# Mutating a minibinder against Asp-hemolysin

The target was Asp-hemolysin.

Target sequence: MASVQAYAQWVTVHLINSMSSETLSIQNASLSWGKWYKDGDKDAEITSEDVQQKTAPPGGSVNVNSCGRSDASSGTTGGFDLYDGNTKIGRVHWDCPWGSKTNDFDVGERNKNYWVEIGTWNKYGGAIGTVDVEVGRKR

Starting binder sequence: DEERVREALDLLRMMADFHREEVGVTDPEELRQRIFNDVKHQGHHDDFAGFSDDEIMDLIRIVV

Backbone model:
Amino acid sequence: MASVQAYAQWVTVHLINSMSSETLSIQNASLSWGKWYKDGDKDAEITSEDVQQKTAPPGGSVNVNSCGRSDASSGTTGGFDLYDGNTKIGRVHWDCPWGSKTNDFDVGERNKNYWVEIGTWNKYGGAIGTVDVEVGRKR
Amino acid sequence: DEERVREALDLLRMMADFHREEVGVTDPEELRQRIFNDVKHQGHHDDFAGFSDDEIMDLIRIVV
């Protein structure tokens, strides 16, 4: 009946746009393992292109979600680039391996004109969970 | 070494339980092939580094 392993590996990136005038957008979304899914519904797979259409308006937020697949012992590993128009801010990357293993989450390739703050996340034994990623422009 | 084999077997048992319980696979040979495919293609390379394909299948047969 119920499986304790299906979708046990997941991440939600809660992107918080603290820029006052700029729209936060997503490019180059890709996964090595797993799938993207619609907010609140791990059974509803969406594409990388769907993810890349998500935006957060100034002062707003948006979620990006990924989990393992239900028919293979896969976790989720992947990432996406954060953009302000044509200017790259950085790259969000995670590794949430299948099994009771150590997770990883980071924002690299950072642009010096922006700041990024990463909230708490679960490093051990399960899903990464929901990670706040807040972005702002340095003055 | 012995720790690596124990860890590999533990992971393979978890994979077997997943395929039996979540996916619903009942045929032992299908179960072994699904586990082997996951080992080769679903991001488990580090856990099985240094084991040949034959050795991996031998380990799978211990748990299935």

All structures and changes in binding described here were computed, not measured.

## The helices and the target's loops

The first mutant, p.Glu22Lys, was predicted to be deleterious relative to the starting design, which remained the incumbent. Glu22, in the binder's first helix, had only grazed target Ser3 and Ala6, and the lysine found no lasting partner. Binder His44 gained a hydrogen bond to target Ser73, so the contacts did not readily explain the loss; the charge reversal may have been unfavorable.

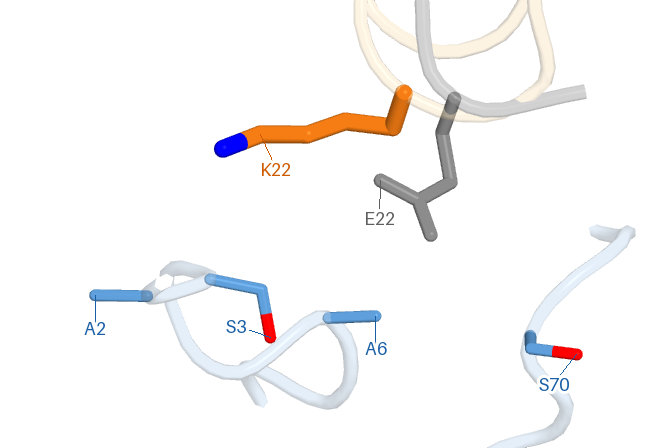
The p.Glu22Lys site, with the old side chain in gray, the new one in orange, and target residues including Ser3 and Ala6 in blue. These views use one predicted model apiece and draw its polar contacts as dashes; the text follows the consensus of the predictions, so the two can differ.

For p.Asp38Asn, in the second helix, the predicted effect was strongly negative. Asp38 had rested against target Ala72 and Ser73, hydrogen bonding to both the backbone and the side chain of the serine. With asparagine, the binder could not be placed reliably. The two side chains are nearly the same size, which suggested that the site needed the charged carboxylate, whose oxygens can both accept hydrogen bonds.

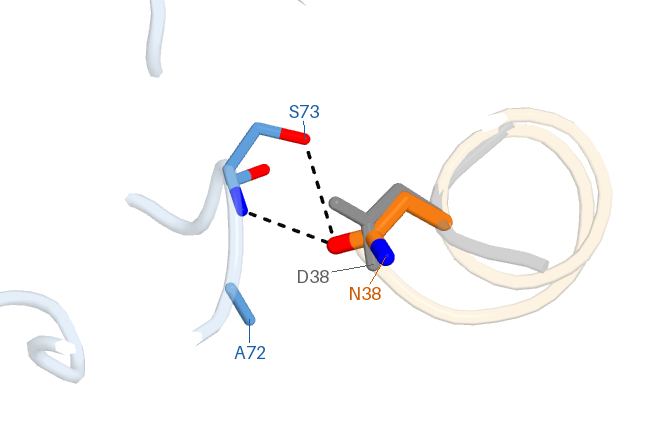
Binder p.Asp38Asn beside target Ala72 and Ser73.

Back in the first helix, p.Phe18Tyr was predicted to be neutral. Phe18 lay against target Ala6, Ala72, Ser73 and Trp98. Tyrosine gave up Ser73 but reached target Val4 and Ser70, forming a hydrogen bond to the Ser70 backbone. That bond may only have repaid the cost of taking a hydroxyl out of water, and the incumbent kept its phenylalanine.

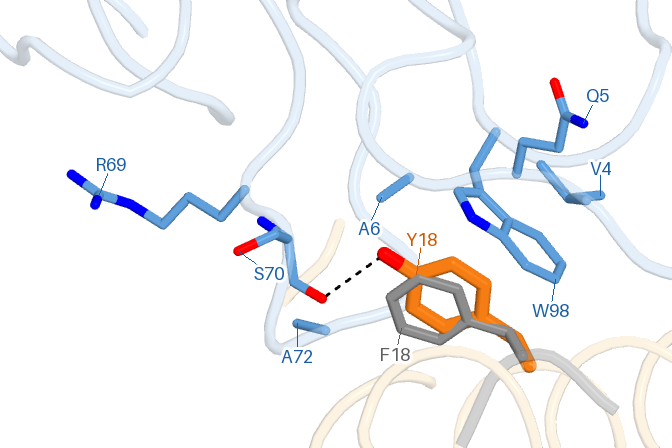
Binder p.Phe18Tyr among target Val4, Ala6, Ser70, Ala72 and Trp98.

At the same position, p.Phe18Gln had a large negative predicted effect. Where the ring had bridged the target's N-terminal segment, its Ser73 loop and Trp98, glutamine gave no dependable model of the complex. Since tyrosine was tolerated, the likely requirement was a broad aromatic surface, which a flexible amide cannot supply.

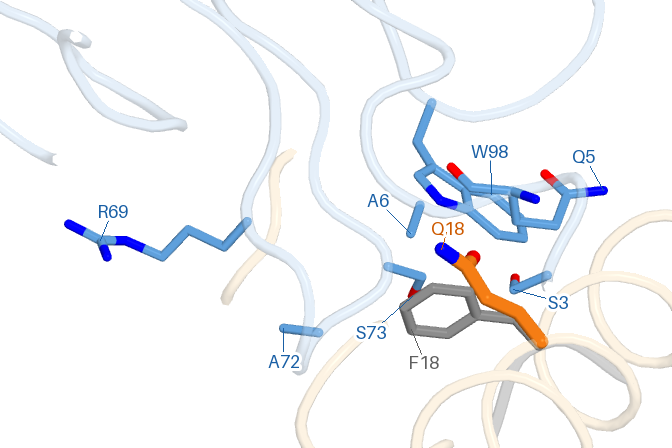
The p.Phe18Gln mutant laid onto the earlier design's pose, near target Ala6, Ala72, Ser73 and Trp98.

One helical turn away, p.Met15Ile was predicted to be beneficial. Methionine had contacted target Trp98, whereas isoleucine touched both Trp98 and Ser73, and binder His44 gained a hydrogen bond to that serine. The branched, less flexible side chain plausibly fitted more snugly between these target loops. This mutant became the incumbent.

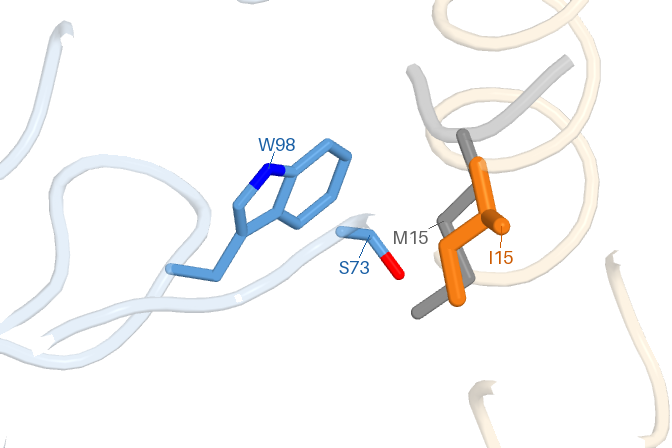
Binder p.Met15Ile next to target Ser73 and Trp98.

## The first helix and the loop after the second

The combination p.Asp10Glu + p.Met14Glu + p.Ile15Met + p.Val25Ile was predicted to be strongly deleterious against the new incumbent. Binder positions 10, in the first helix, and 25, in the following loop, had no persistent target contact before or after. Glu14 still lay on target Trp98, but put a charge where methionine had offered a nonpolar surface, while the return to Met15 gave up the contact with target Ser73. Both were plausible costs, although the mutation at position 14 was never tested alone.

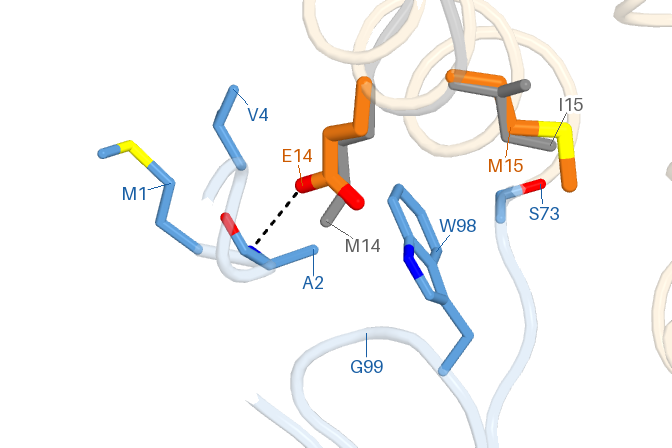
Binder p.Met14Glu + p.Ile15Met, with target residues including Ser73, Trp98 and Gly99.

With p.Gly43Phe, in the loop after the second helix, the predicted effect was sharply negative. Gly43 had just brushed target Trp33, and the mutant had no well-defined bound arrangement. So faint a contact could hardly account for the result. Perhaps there was no room for a ring, or the loop relied on backbone angles that glycine adopts most easily.

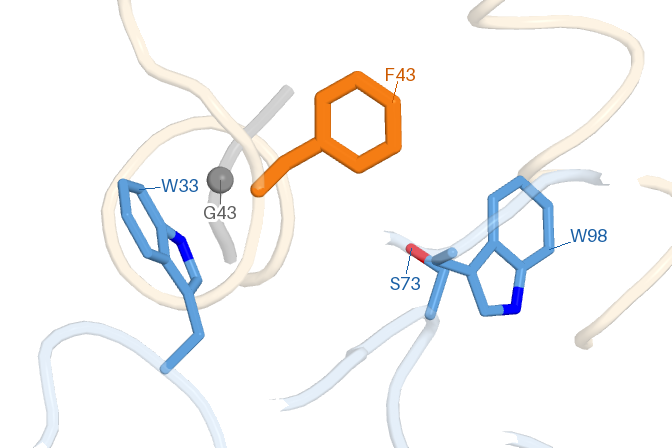
Binder p.Gly43Phe with target Trp33, Ser73 and Trp98.

Mutating helix and loop together, p.Met14Glu + p.Phe18Tyr + p.Gln42His + p.Gly43Pro was predicted to be highly deleterious. In the incumbent, Met14 and Phe18 shared target Trp98, Gln42 met target Ala72 and Ser74, and Gly43 lay near target Trp33. The mutant's placement was too uncertain to assign contacts. Tyr18 alone had been tolerated, so suspicion fell on the charge at position 14 and the backbone restriction of proline, though His42 could not be excluded.

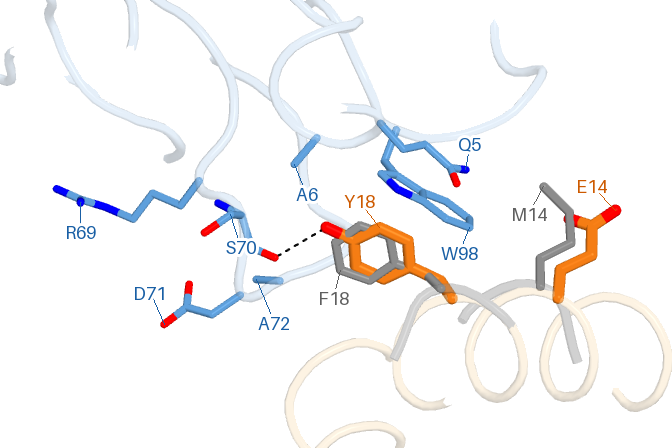
Binder p.Met14Glu + p.Phe18Tyr, with target residues including Ala6, Ser70, Ala72 and Trp98.

Tried alone again, now alongside Ile15, p.Phe18Tyr left predicted binding essentially unchanged and was not retained. As before, it traded target Ser73 for Val4 and Ser70 and hydrogen bonded to the Ser70 backbone. The neighboring isoleucine apparently did not alter the balance of that exchange.

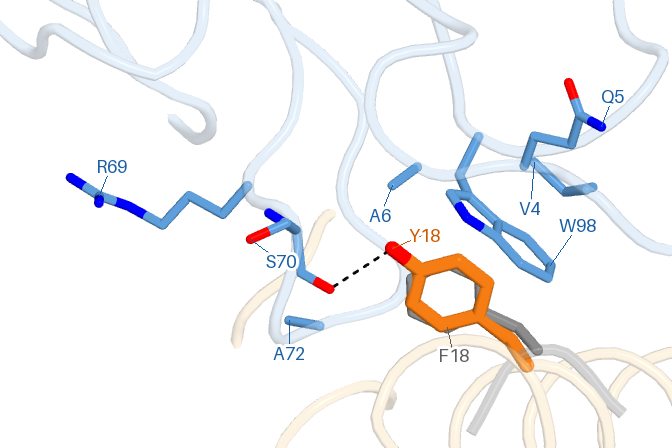
Binder p.Phe18Tyr surrounded by target Val4, Ala6, Ser70, Ala72 and Trp98.

The combination p.Leu11Phe + p.Asp17Glu + p.Gln42Glu + p.His45Lys had a positive predicted effect. In the first helix, Leu11 had contacted only target Trp98, while the larger phenylalanine extended to Gly99 and Lys101. Asp17 had skimmed target Ser3, and the longer glutamate settled against Val4. In the loop, Glu42 lost the glutamine's contacts with target Ala72 and Ser74, and position 45 stayed out of the interface.

Elsewhere, binder His41 and His44 both came to rest on target Trp33, with His41 also hydrogen bonding to it. Broader coverage around the target's tryptophans was a reasonable explanation, but no single mutation could be credited. All four were carried forward in the new incumbent.

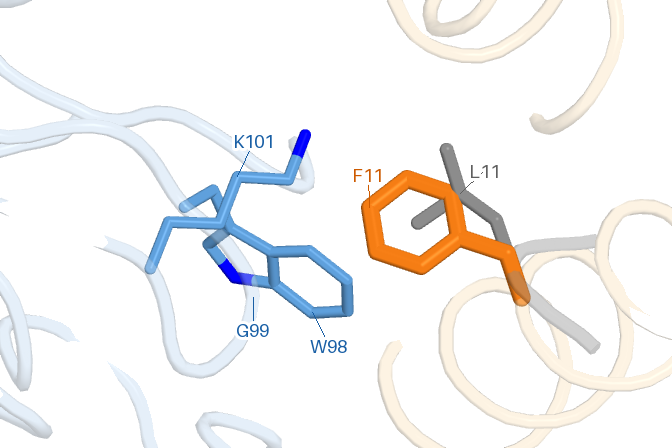
Binder p.Leu11Phe beside target Trp98, Gly99 and Lys101.

On that background, p.Asp10Glu was predicted to be neutral, and the incumbent stood. Neither acid engaged the target from this first-helix position, so lengthening the side chain while keeping its charge presumably had little to act on.

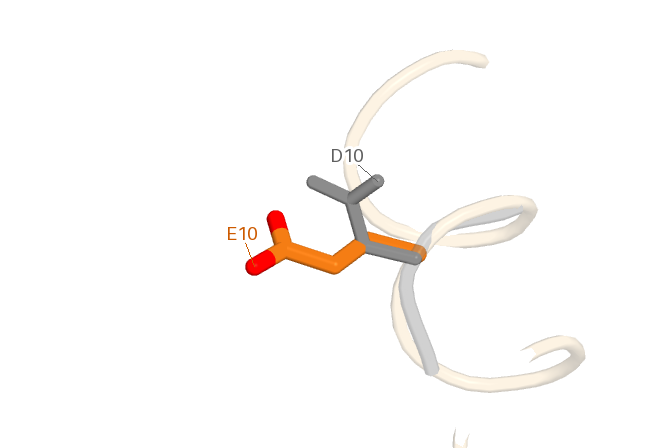
Binder p.Asp10Glu, with no target residue near enough to be drawn.

## Around target Trp33 and the Asp71 to Ser73 loop

For p.Ala8Leu + p.Val39Ile + p.His41Tyr + p.Asp46Lys, the predicted effect was strongly negative. Binder positions 8 and 39, in the helices, and 46, in the loop, made no sustained target contact in either form. His41 had both leaned on target Trp33 and hydrogen bonded to it, whereas tyrosine scarcely touched it. Binder His44 also lost Trp33, and Phe11 lost target Gly99, although Glu42 picked up target Ala72. Disruption around Trp33 seemed the likeliest cause, but the mutations outside the interface might also have disturbed the binder's fold.

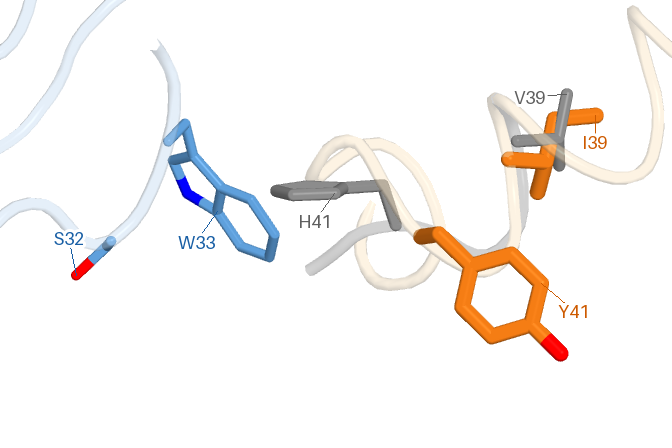
Binder p.Val39Ile + p.His41Tyr with target Ser32 and Trp33.

The first-helix mutation p.His19Asn was predicted to be severely deleterious. His19 had made only glancing contact with target Asp71, Ala72 and Ser73, yet with asparagine no convincing complex emerged. The direct contacts did not explain a loss this large; the histidine may have supported neighboring binder side chains.

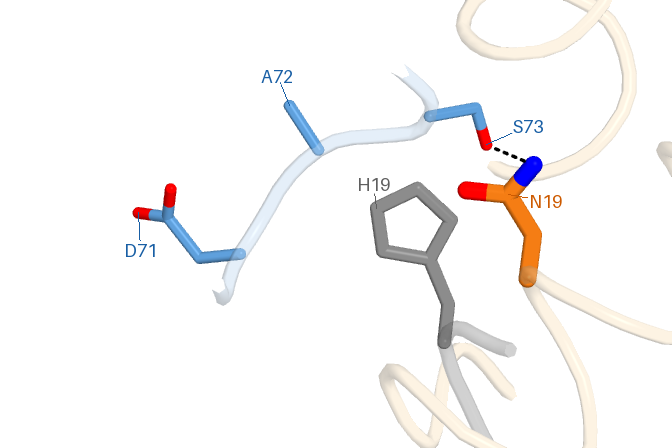
Binder p.His19Asn near target Asp71, Ala72 and Ser73.

In the binder's loop, p.His44Asn had a large negative predicted effect. His44 had touched target Trp33 and Trp98 while hydrogen bonding to the backbone and side chain of Ser73, and the mutant could not be positioned with any certainty. Asparagine can mimic some of histidine's hydrogen bonding, but it probably lacked the reach and the flat ring needed to meet both tryptophans.

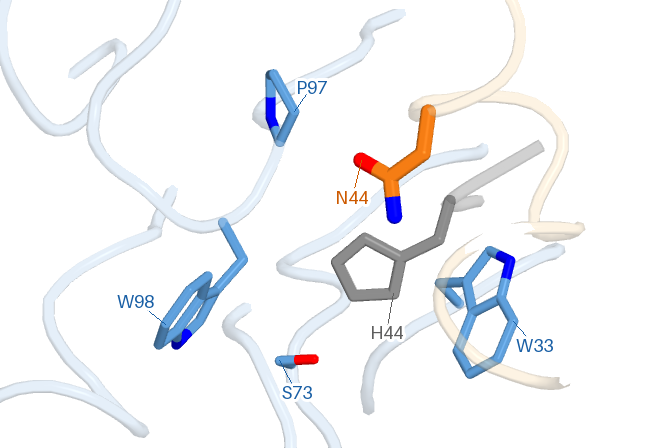
Binder p.His44Asn among target Trp33, Ser73, Pro97 and Trp98.

Shortening the same residue, p.His44Ala, was also predicted to be strongly deleterious. A methyl group could neither make the hydrogen bonds to target Ser73 nor span the tryptophans, and again the binding mode was unresolved. Together, these mutants suggested that the site depended on the imidazole's combination of shape and polarity.

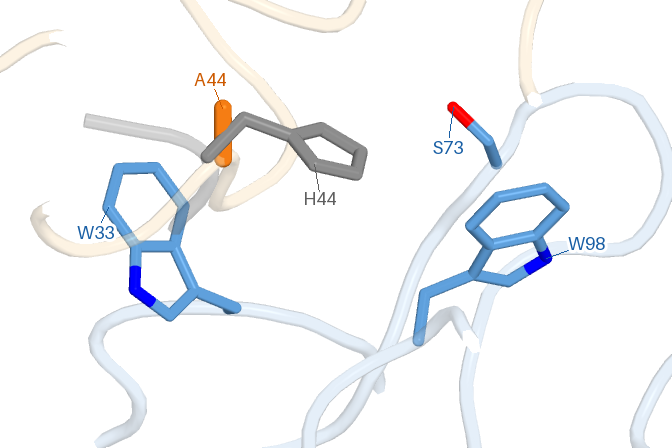
Binder p.His44Ala with target Trp33, Ser73 and Trp98.

In the second helix, p.Arg34Tyr gave a sharply negative predicted effect. Arg34 had hydrogen bonded to the backbone of target Asp71, and the tyrosine mutant yielded no trustworthy complex. A rigid phenol was probably a poor substitute for a long, flexible donor, and losing a positive charge near the target's aspartate may have added to the cost.

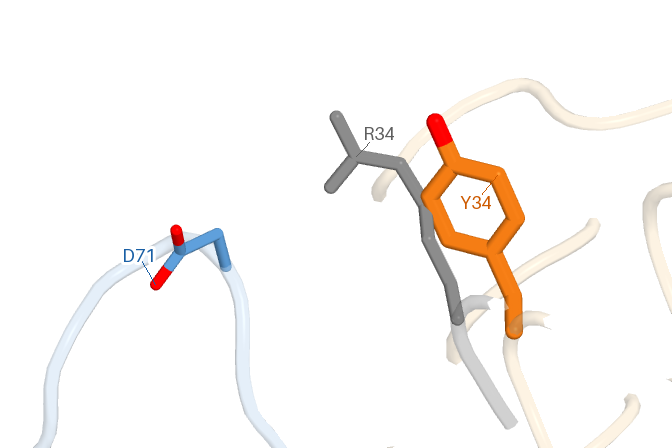
Binder p.Arg34Tyr beside target Asp71.

## The whole interface

The best design was the incumbent carrying p.Leu11Phe + p.Met15Ile + p.Asp17Glu + p.Gln42Glu + p.His45Lys. Together these mutations were predicted to be strongly beneficial relative to the start, and the interface was modelled with confidence.

Final binder sequence: DEERVREALDFLRMIAEFHREEVGVTDPEELRQRIFNDVKHEGHKDDFAGFSDDEIMDLIRIVV

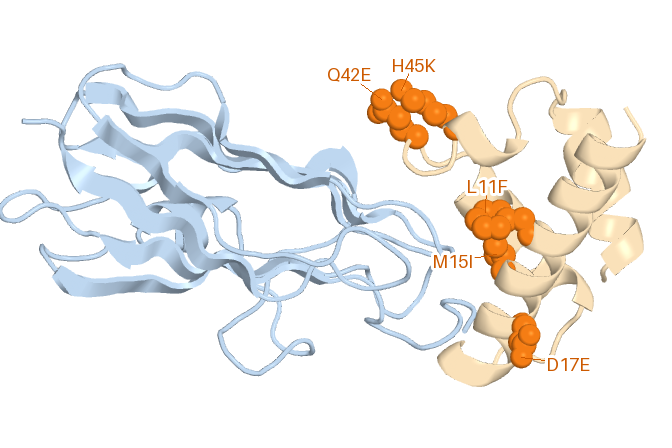
The final complex, with the target in pale blue, the binder in pale orange, and side chains that differ from the start as orange spheres.

The predictions favored a binder that covered target Trp98 with nonpolar side chains: Phe11, Met14, Ile15 and an aromatic ring at position 18, where phenylalanine and tyrosine served about equally. Ile15 was the only gain isolated by a single mutation; Phe11 and Glu17 arrived as part of a group. Beside this patch, binder Asp47 formed a salt bridge with target Lys101 in both the starting and final designs, though it was never mutated.

Along target Asp71 to Ser73, the predictions favored specific polar partners on the binder: a carboxylate at position 38, arginine at 34, and histidine at 44, which also linked target Trp98 to Trp33. They supported keeping binder His19 and Gly43 despite their faint contacts and, less directly, His41 against target Trp33. They argued against amides at binder positions 18, 19, 38 and 44, lysine at 22, a bulky ring at 43 and, on the evidence of combined mutants only, a negative charge at 14.